# A nanobody against a bacterial GntR-type protein

An aspartate on a target helix is the landmark of this site: it carries a negative charge within reach of both CDR2 and CDR3 of the starting nanobody. The target is a bacterial HTH GntR-type domain-containing protein, possibly just one domain of it. All structures and binding effects here are computed, and none is measured.

Target sequence: MIIELDMSSDIPIYVQLRNQIVKGIGKGELKADEKLPTVRQLAADAGVNTMTVSKAYQILKNEGFIRTDRRLGAFVADNIDMNKDFCEKLEAELELLSAEACITGMDKETFLNMCS

Starting nanobody: QVQLVESVGGLVQPGDSLRLSCAASGPISRKYSVAWFRQVPGKEREFVSHIGLAGYTEYADSVEGRFTISRDSAKRTVYLQMNTLAPEDTAAYYCAAINRIVIGPDRQGNYASWGQGTLVTVSS

Numbering runs sequentially along each chain, without an antibody scheme. Each mutant is made from the running best, initially the starting nanobody, and compared with it. Every change is in the binder.

## CDR3 and its neighbours

The first mutant has asparagine in place of Arg107, and its predicted affinity matches that of the running best. In CDR3, Arg107 forms a salt bridge with the target's Glu34 but also lies near the like-charged Lys31. Asparagine makes no lasting contact. Losing an attraction and a repulsion together may roughly cancel out, and the change is not kept.

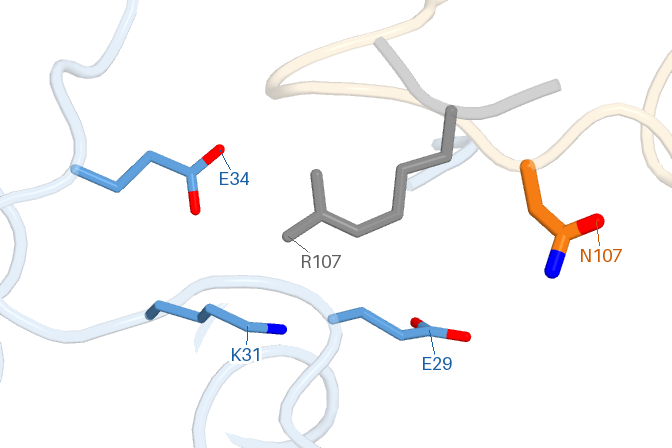
Asparagine in place of Arg107 near the target's Glu29, Lys31 and Glu34, with the old side chain gray, the new one orange and target residues blue. Throughout, dashed lines are the polar contacts of just the one model drawn; the text counts only contacts that most of the models share.

With glycine in place of both Ala54 and Val102, the mutant behaves as a poorer binder in the prediction. Ala54, in CDR2, rests against the target's Ala44 and Asp45 and has a backbone hydrogen bond to the latter. Val102, in CDR3, only grazes the target's Met1 and Ile2. The mutant cannot be placed reliably on the target. Glycine removes side-chain contact and loosens a loop, but either change could be responsible.

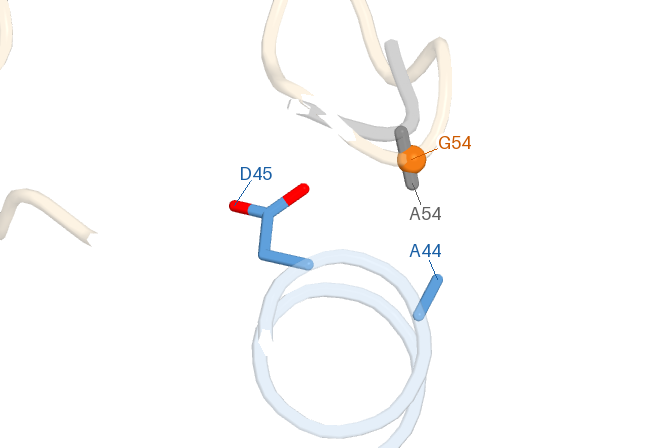
Glycine in place of Ala54, beside the target's Ala44 and Asp45.

Leucine in place of Arg100, with glutamine in place of Ile103, falls far short of the running best in computed binding. Arg100 lies against the target's Ile2 and Glu4 and forms a salt bridge with Glu4. Ile103 has a backbone hydrogen bond to the target's Met1 and nestles among Met1, Ile3, Ile21 and Pro37. No dependable pose emerges, but both changes look mismatched: one removes a charge facing an acid, and the other brings a polar amide to a hydrophobic patch.

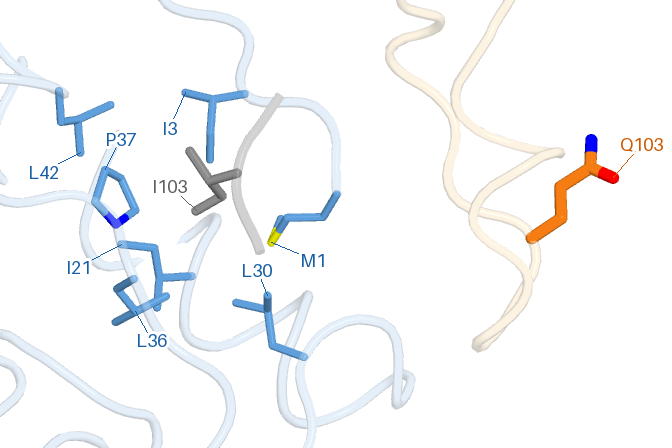
Glutamine in place of Ile103, laid onto the earlier design's pose, with target residues including Met1, Ile3, Ile21 and Pro37.

Once aspartate is in place of Arg100 and glutamate in place of Gly104, the binder is expected to grip far more loosely. Its position on the target becomes uncertain. Aspartate would confront the target's Glu4 with a like charge, while glutamate adds bulk and charge where Gly104 just skims the target's Leu30 and Lys35. Their separate costs are unknown.

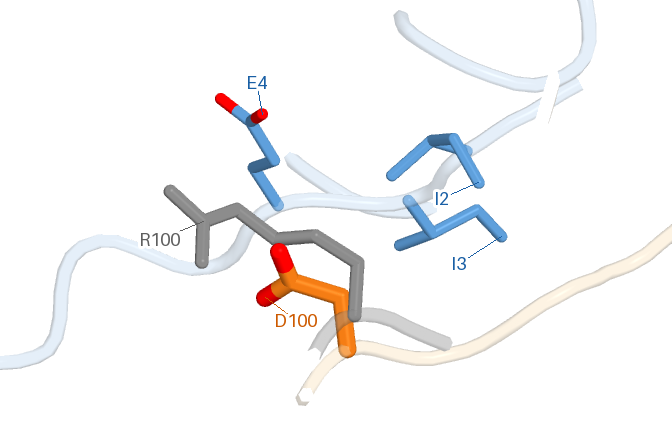
Aspartate in place of Arg100, near the target's Ile2, Ile3 and Glu4.

## The contacts at Asp45, Glu4 and Gln41

A mutant with arginine in place of Leu53 and methionine in place of Ala54 is predicted to associate much less readily than the running best. Both original CDR2 residues touch the target's Asp45 and hydrogen-bond to it through their backbones. Arginine might seem a natural partner for that acid, yet the model finds no convincing complex. Longer side chains may keep the backbone from approaching closely enough.

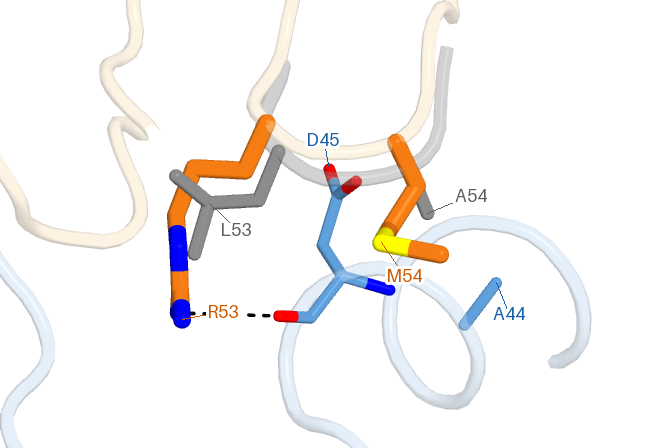
Arginine in place of Leu53 and methionine in place of Ala54, by the target's Ala44 and Asp45.

With leucine in place of Arg100 as the only change, predicted affinity is diminished. The pose is unresolved, but leucine can offer only hydrophobic contact to the target's Ile2 and no salt bridge to Glu4, so the charge probably matters. The drop is smaller than when glutamine also replaces Ile103, suggesting that the glutamine has a cost of its own.

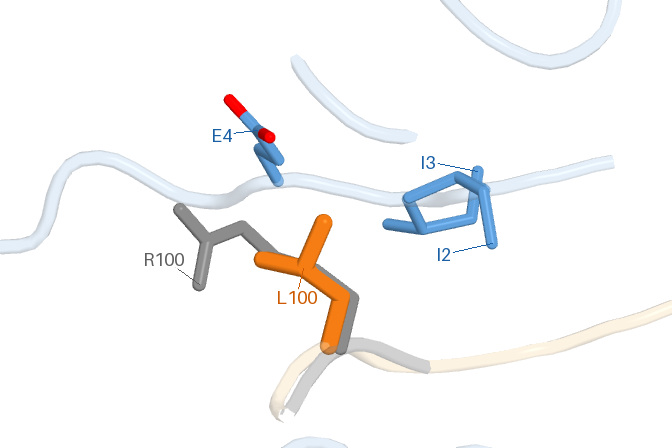
Leucine in place of Arg100, near the target's Ile2, Ile3 and Glu4.

Valine in place of Tyr56, together with aspartate in place of Arg100, gives a severely compromised binder in the model. The ring of Tyr56, in CDR2, lies on the target's Pro37 and Gln41, which the shorter valine might struggle to reach. Aspartate again would face the target's Glu4. With two changes and no trustworthy pose, the loss cannot be apportioned.

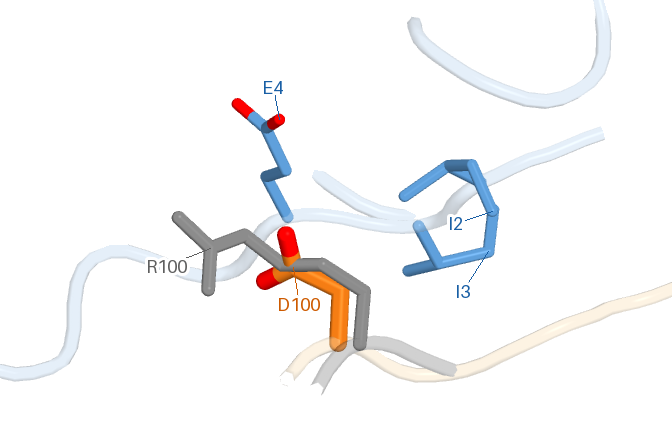
Aspartate in place of Arg100, with the target's Ile2, Ile3 and Glu4.

The mutant with aspartate in place of Tyr56 and valine in place of Ile98 underperforms the running best in predicted binding, and its docking is uncertain. Ile98, in CDR3, only brushes the target's Ile2, and valine is a modest trim. Exchanging the broad ring over the target's Pro37 and Gln41 for a small acid is the likelier cause, though this pair does not isolate it.

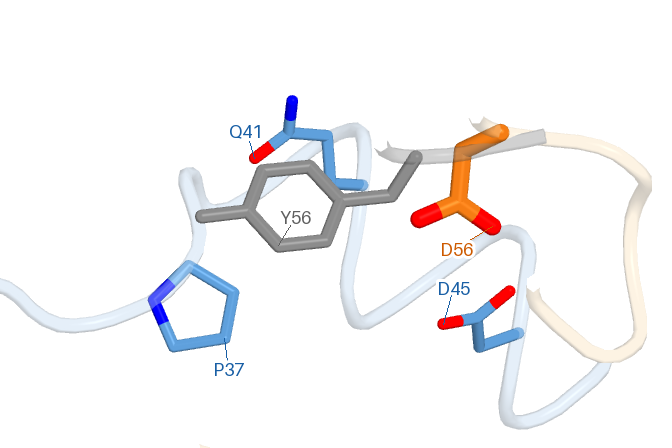
Aspartate in place of Tyr56, near the target's Pro37, Gln41 and Asp45.

## Single positions along the helix and N-terminus

Once lysine is in place of Ala54, the modelled grip is far looser. Alanine fits close to the target's Ala44 and Asp45, with its backbone bonded to the aspartate. The lysine mutant has no well-defined pose despite its complementary charge. Space appears to matter more than charge here, consistent with the earlier methionine mutant.

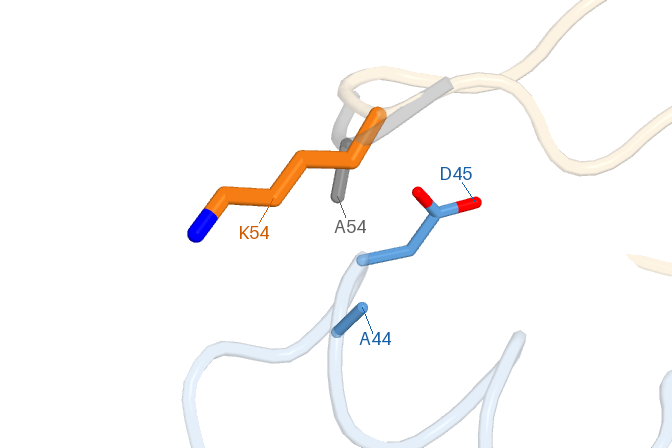
Lysine in place of Ala54, beside the target's Ala44 and Asp45.

With histidine in place of Leu53, the binder is expected to associate less readily. Leucine leans on the target's Asp45 while its backbone bonds to it, and the mutant cannot be positioned with confidence. A rigid, polar ring may fit this spot less well than an aliphatic side chain.

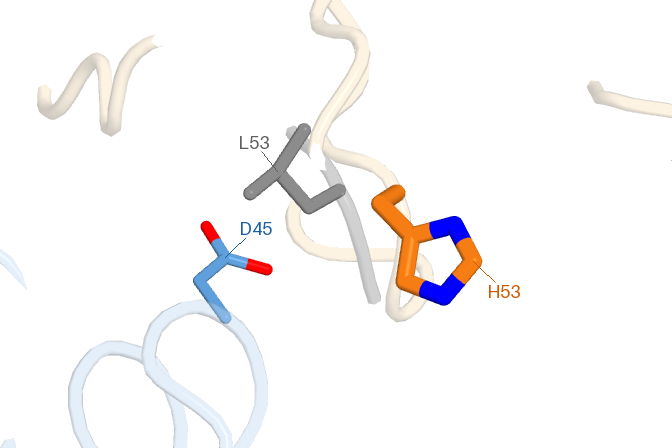
Histidine in place of Leu53, laid onto the earlier design's pose, by the target's Asp45.

Asparagine in place of Tyr56 lowers the computed affinity. No reliable complex shows what the amide does, but it has much less surface to spread over the target's Pro37 and Gln41. Since this change is alone and uncharged, it points to the lost ring as a difficulty shared with the valine and aspartate mutants.

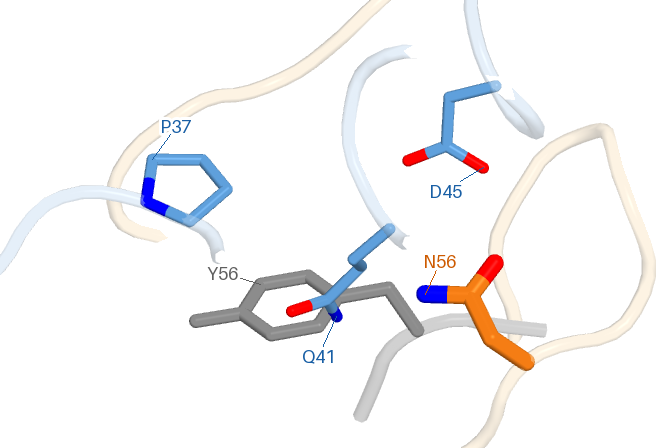
Asparagine in place of Tyr56, near the target's Pro37, Gln41 and Asp45.

Threonine in place of Val102 yields a weaker binder in the prediction, with an unsettled pose. Valine has only marginal contact with the target's Met1 and Ile2, and threonine is nearly the same shape, so contacts explain little. A nonpolar side chain may help support this stretch of CDR3, which would also fit the earlier glycine mutant. The starting nanobody remains the running best.

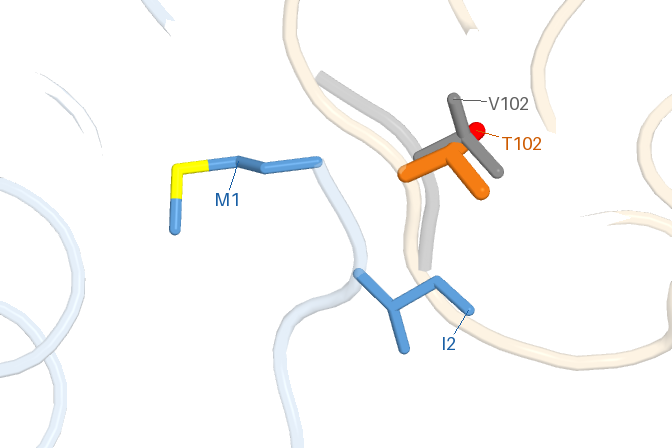
Threonine in place of Val102, beside the target's Met1 and Ile2.

## CDR2 against Ala44 and Asp45

The mutant with arginine in place of Gly52 outperforms the running best in predicted binding. Glycine hardly reaches the target's Asp45, whereas arginine lies against it, bringing a positive charge to the acid from a position that evidently has room. The interface also shifts. Leu53 loses its backbone hydrogen bond to Asp45, Tyr56 leaves the target's Pro37, and Arg107 gains a hydrogen bond to the backbone of the target's Glu29. This mutant becomes the running best.

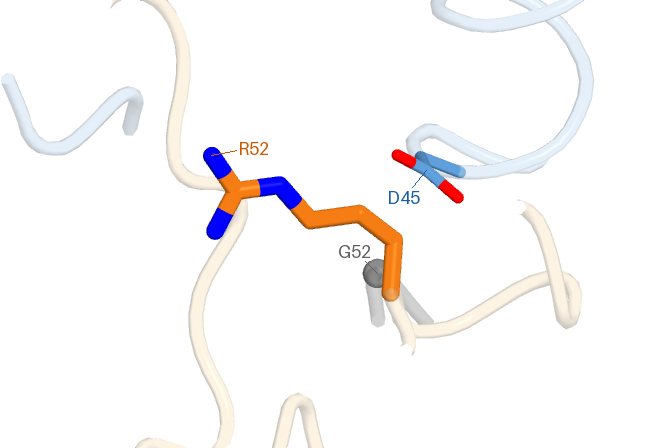
Arginine in place of Gly52, next to the target's Asp45.

Once isoleucine is in place of Leu53 and glycine in place of Ala54, the binder is predicted to grip more tightly. Isoleucine preserves the contact with the target's Asp45. Glycine gives up alanine's packing but keeps the backbone hydrogen bond, and Tyr56 gains contact with the target's Arg40 and Ala44. Removing the methyl group may let the loop settle against the helix, although neither change is isolated. Both are carried forward. Glycine at 54 also appears in an earlier, weaker mutant, so that loss may reflect Gly102 or the different surrounding residues.

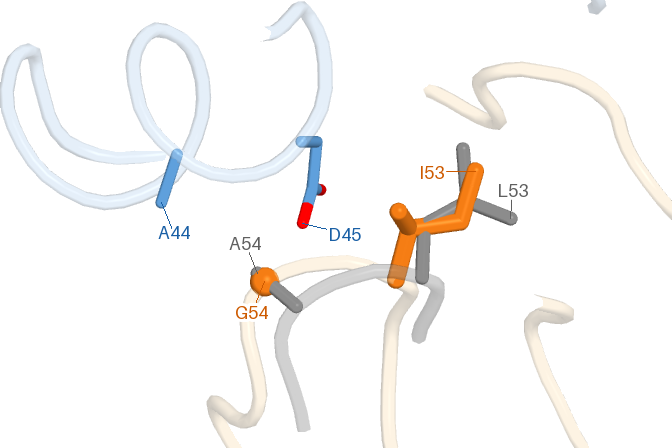
Isoleucine in place of Leu53 and glycine in place of Ala54, beside the target's Ala44 and Asp45.

With histidine in place of both Ile53 and Gly54, the binder is expected to associate far less readily. The model offers no credible placement. The rings replace a compact contact and a close backbone approach to the target's Asp45, so crowding is plausible. This agrees with the earlier results for histidine at 53 and large residues at 54, and the changes are dropped.

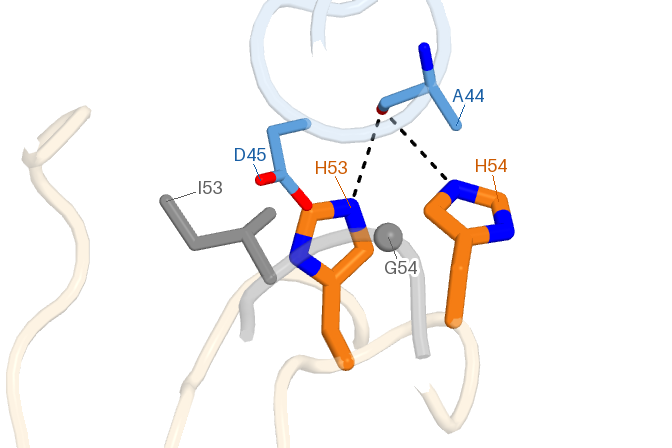
Histidine in place of Ile53 and Gly54, by the target's Ala44 and Asp45.

## The rim of the interface

Serine in place of Gly104, with glutamate in place of Arg107, improves predicted affinity over the running best. Where glycine merely skims the target's Leu30 and Lys35, serine hydrogen-bonds to the backbone of Met1. Glu107 only grazes Met1, and both the old salt bridge to the target's Glu34 and the repulsion from Lys31 disappear. Elsewhere, Arg52 now lies along the target's Pro37, Gln41 and Asp45, while Val102 loses touch with Ile2 and Pro105 with Glu34. The new hydrogen bond is an appealing explanation, but the gain belongs to the pair, and both changes are carried forward.

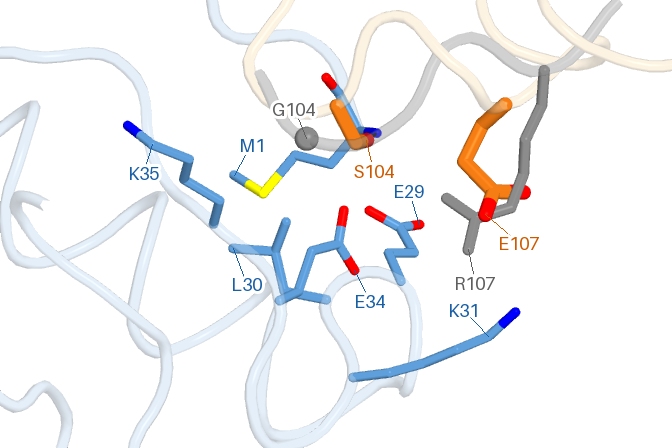
Serine in place of Gly104 and glutamate in place of Arg107, with target residues including Met1, Lys31 and Glu34.

With glutamate in place of Gln108, the mutant behaves in the model much like the running best. Neither side chain at this CDR3 position makes a persistent target contact, so the added charge probably has little to act on. It is not kept.

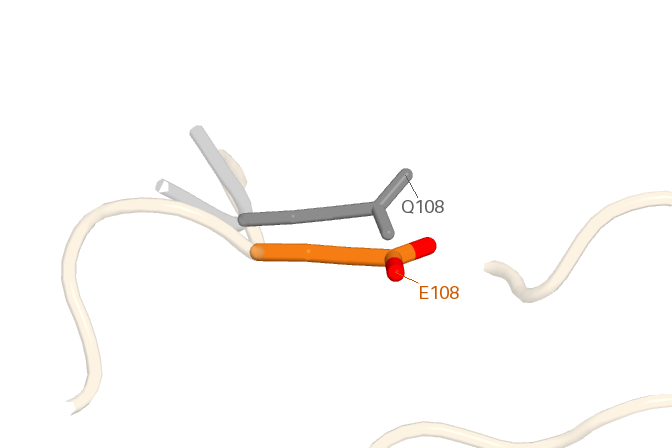
Glutamate in place of Gln108, with no target residue close enough to draw.

Proline in place of Ile28, combined with glutamate in place of Gln108, parallels the running best in computed binding. Position 28, in CDR1, has no stable contact with the target before or after, and neither does 108. The proline's backbone constraint seems tolerated without benefit, and the running best stands.

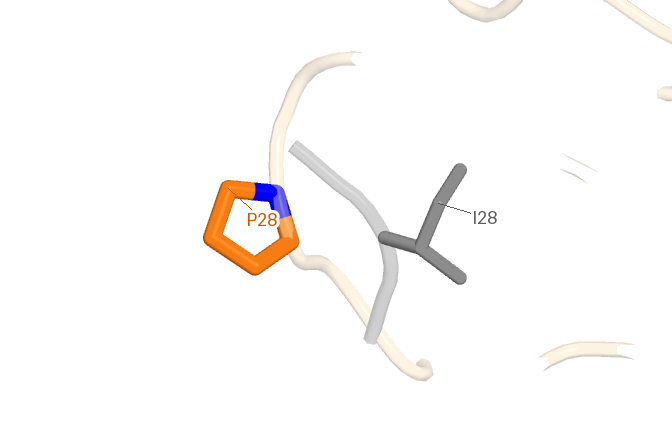
Proline in place of Ile28, with the old binder laid onto the new pose and no target residue close enough to draw.

Once serine is in place of Arg30 and phenylalanine in place of Tyr56, the predicted grip is about as tight as before. Position 30, in CDR1, does not engage the target in either form. Phenylalanine covers the target's Arg40, Gln41 and Ala44 just as tyrosine does, suggesting that the ring matters and the hydroxyl is dispensable. Neither change is kept.

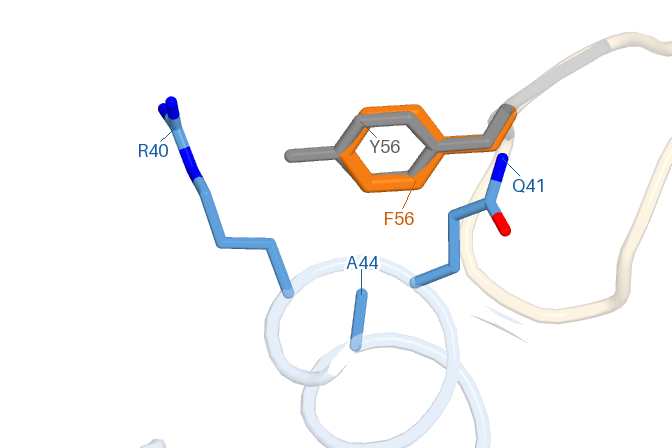
Phenylalanine in place of Tyr56, against the target's Arg40, Gln41 and Ala44.

## The complex as a whole

The best design overall carries Arg52, Ile53, Gly54, Ser104 and Glu107. Its predicted binding is far better than that of the starting nanobody, though the modelled interface is only moderately confident.

Final nanobody: QVQLVESVGGLVQPGDSLRLSCAASGPISRKYSVAWFRQVPGKEREFVSHIRIGGYTEYADSVEGRFTISRDSAKRTVYLQMNTLAPEDTAAYYCAAINRIVISPDEQGNYASWGQGTLVTVSS

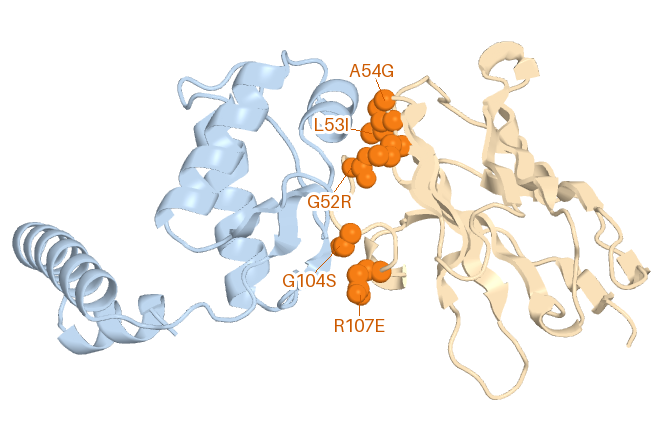
The whole final complex, with the target pale blue, the binder pale orange and the side chains that differ from the start as orange spheres.

## What this target wants from a binder

At the target's N-terminus, the predictions favor a CDR3 that combines backbone pairing with hydrophobic packing. The binder's Ile101, never varied here, bonds to the backbone of the target's Ile3 and contacts Ile3, Leu5, Asp45 and Ala46. Ile103 bonds to the backbone of the target's Met1 and sits among Met1, Ile3, Leu30, Pro37 and Leu42. The binder's Ser104 and Asn110 also hydrogen-bond to the Met1 backbone. Arginine is preferred at 100, opposite the target's Glu4, and valine at 102.

At the helix, the predictions favor arginine at binder position 52, which forms a salt bridge with the target's Asp45 in the final model. They favor an aliphatic residue at 53, glycine or alanine at 54, and an aromatic ring at 56 over the target's Arg40, Gln41 and Ala44. Placement of the positive charge matters: it helps at 52, while mutants carrying it at 53 or 54 fare much worse.

The predictions argue against bulk at 54, histidine at 53, small side chains at 56, leucine or an acid at 100, glycine or threonine at 102, and probably a polar residue at 103. The changes tried at 28, 30 and 108 make little difference, and the salt bridge from 107 appears dispensable. The binder's Asp106 remains close to the target's like-charged Glu34, and whether relieving that would help is untested.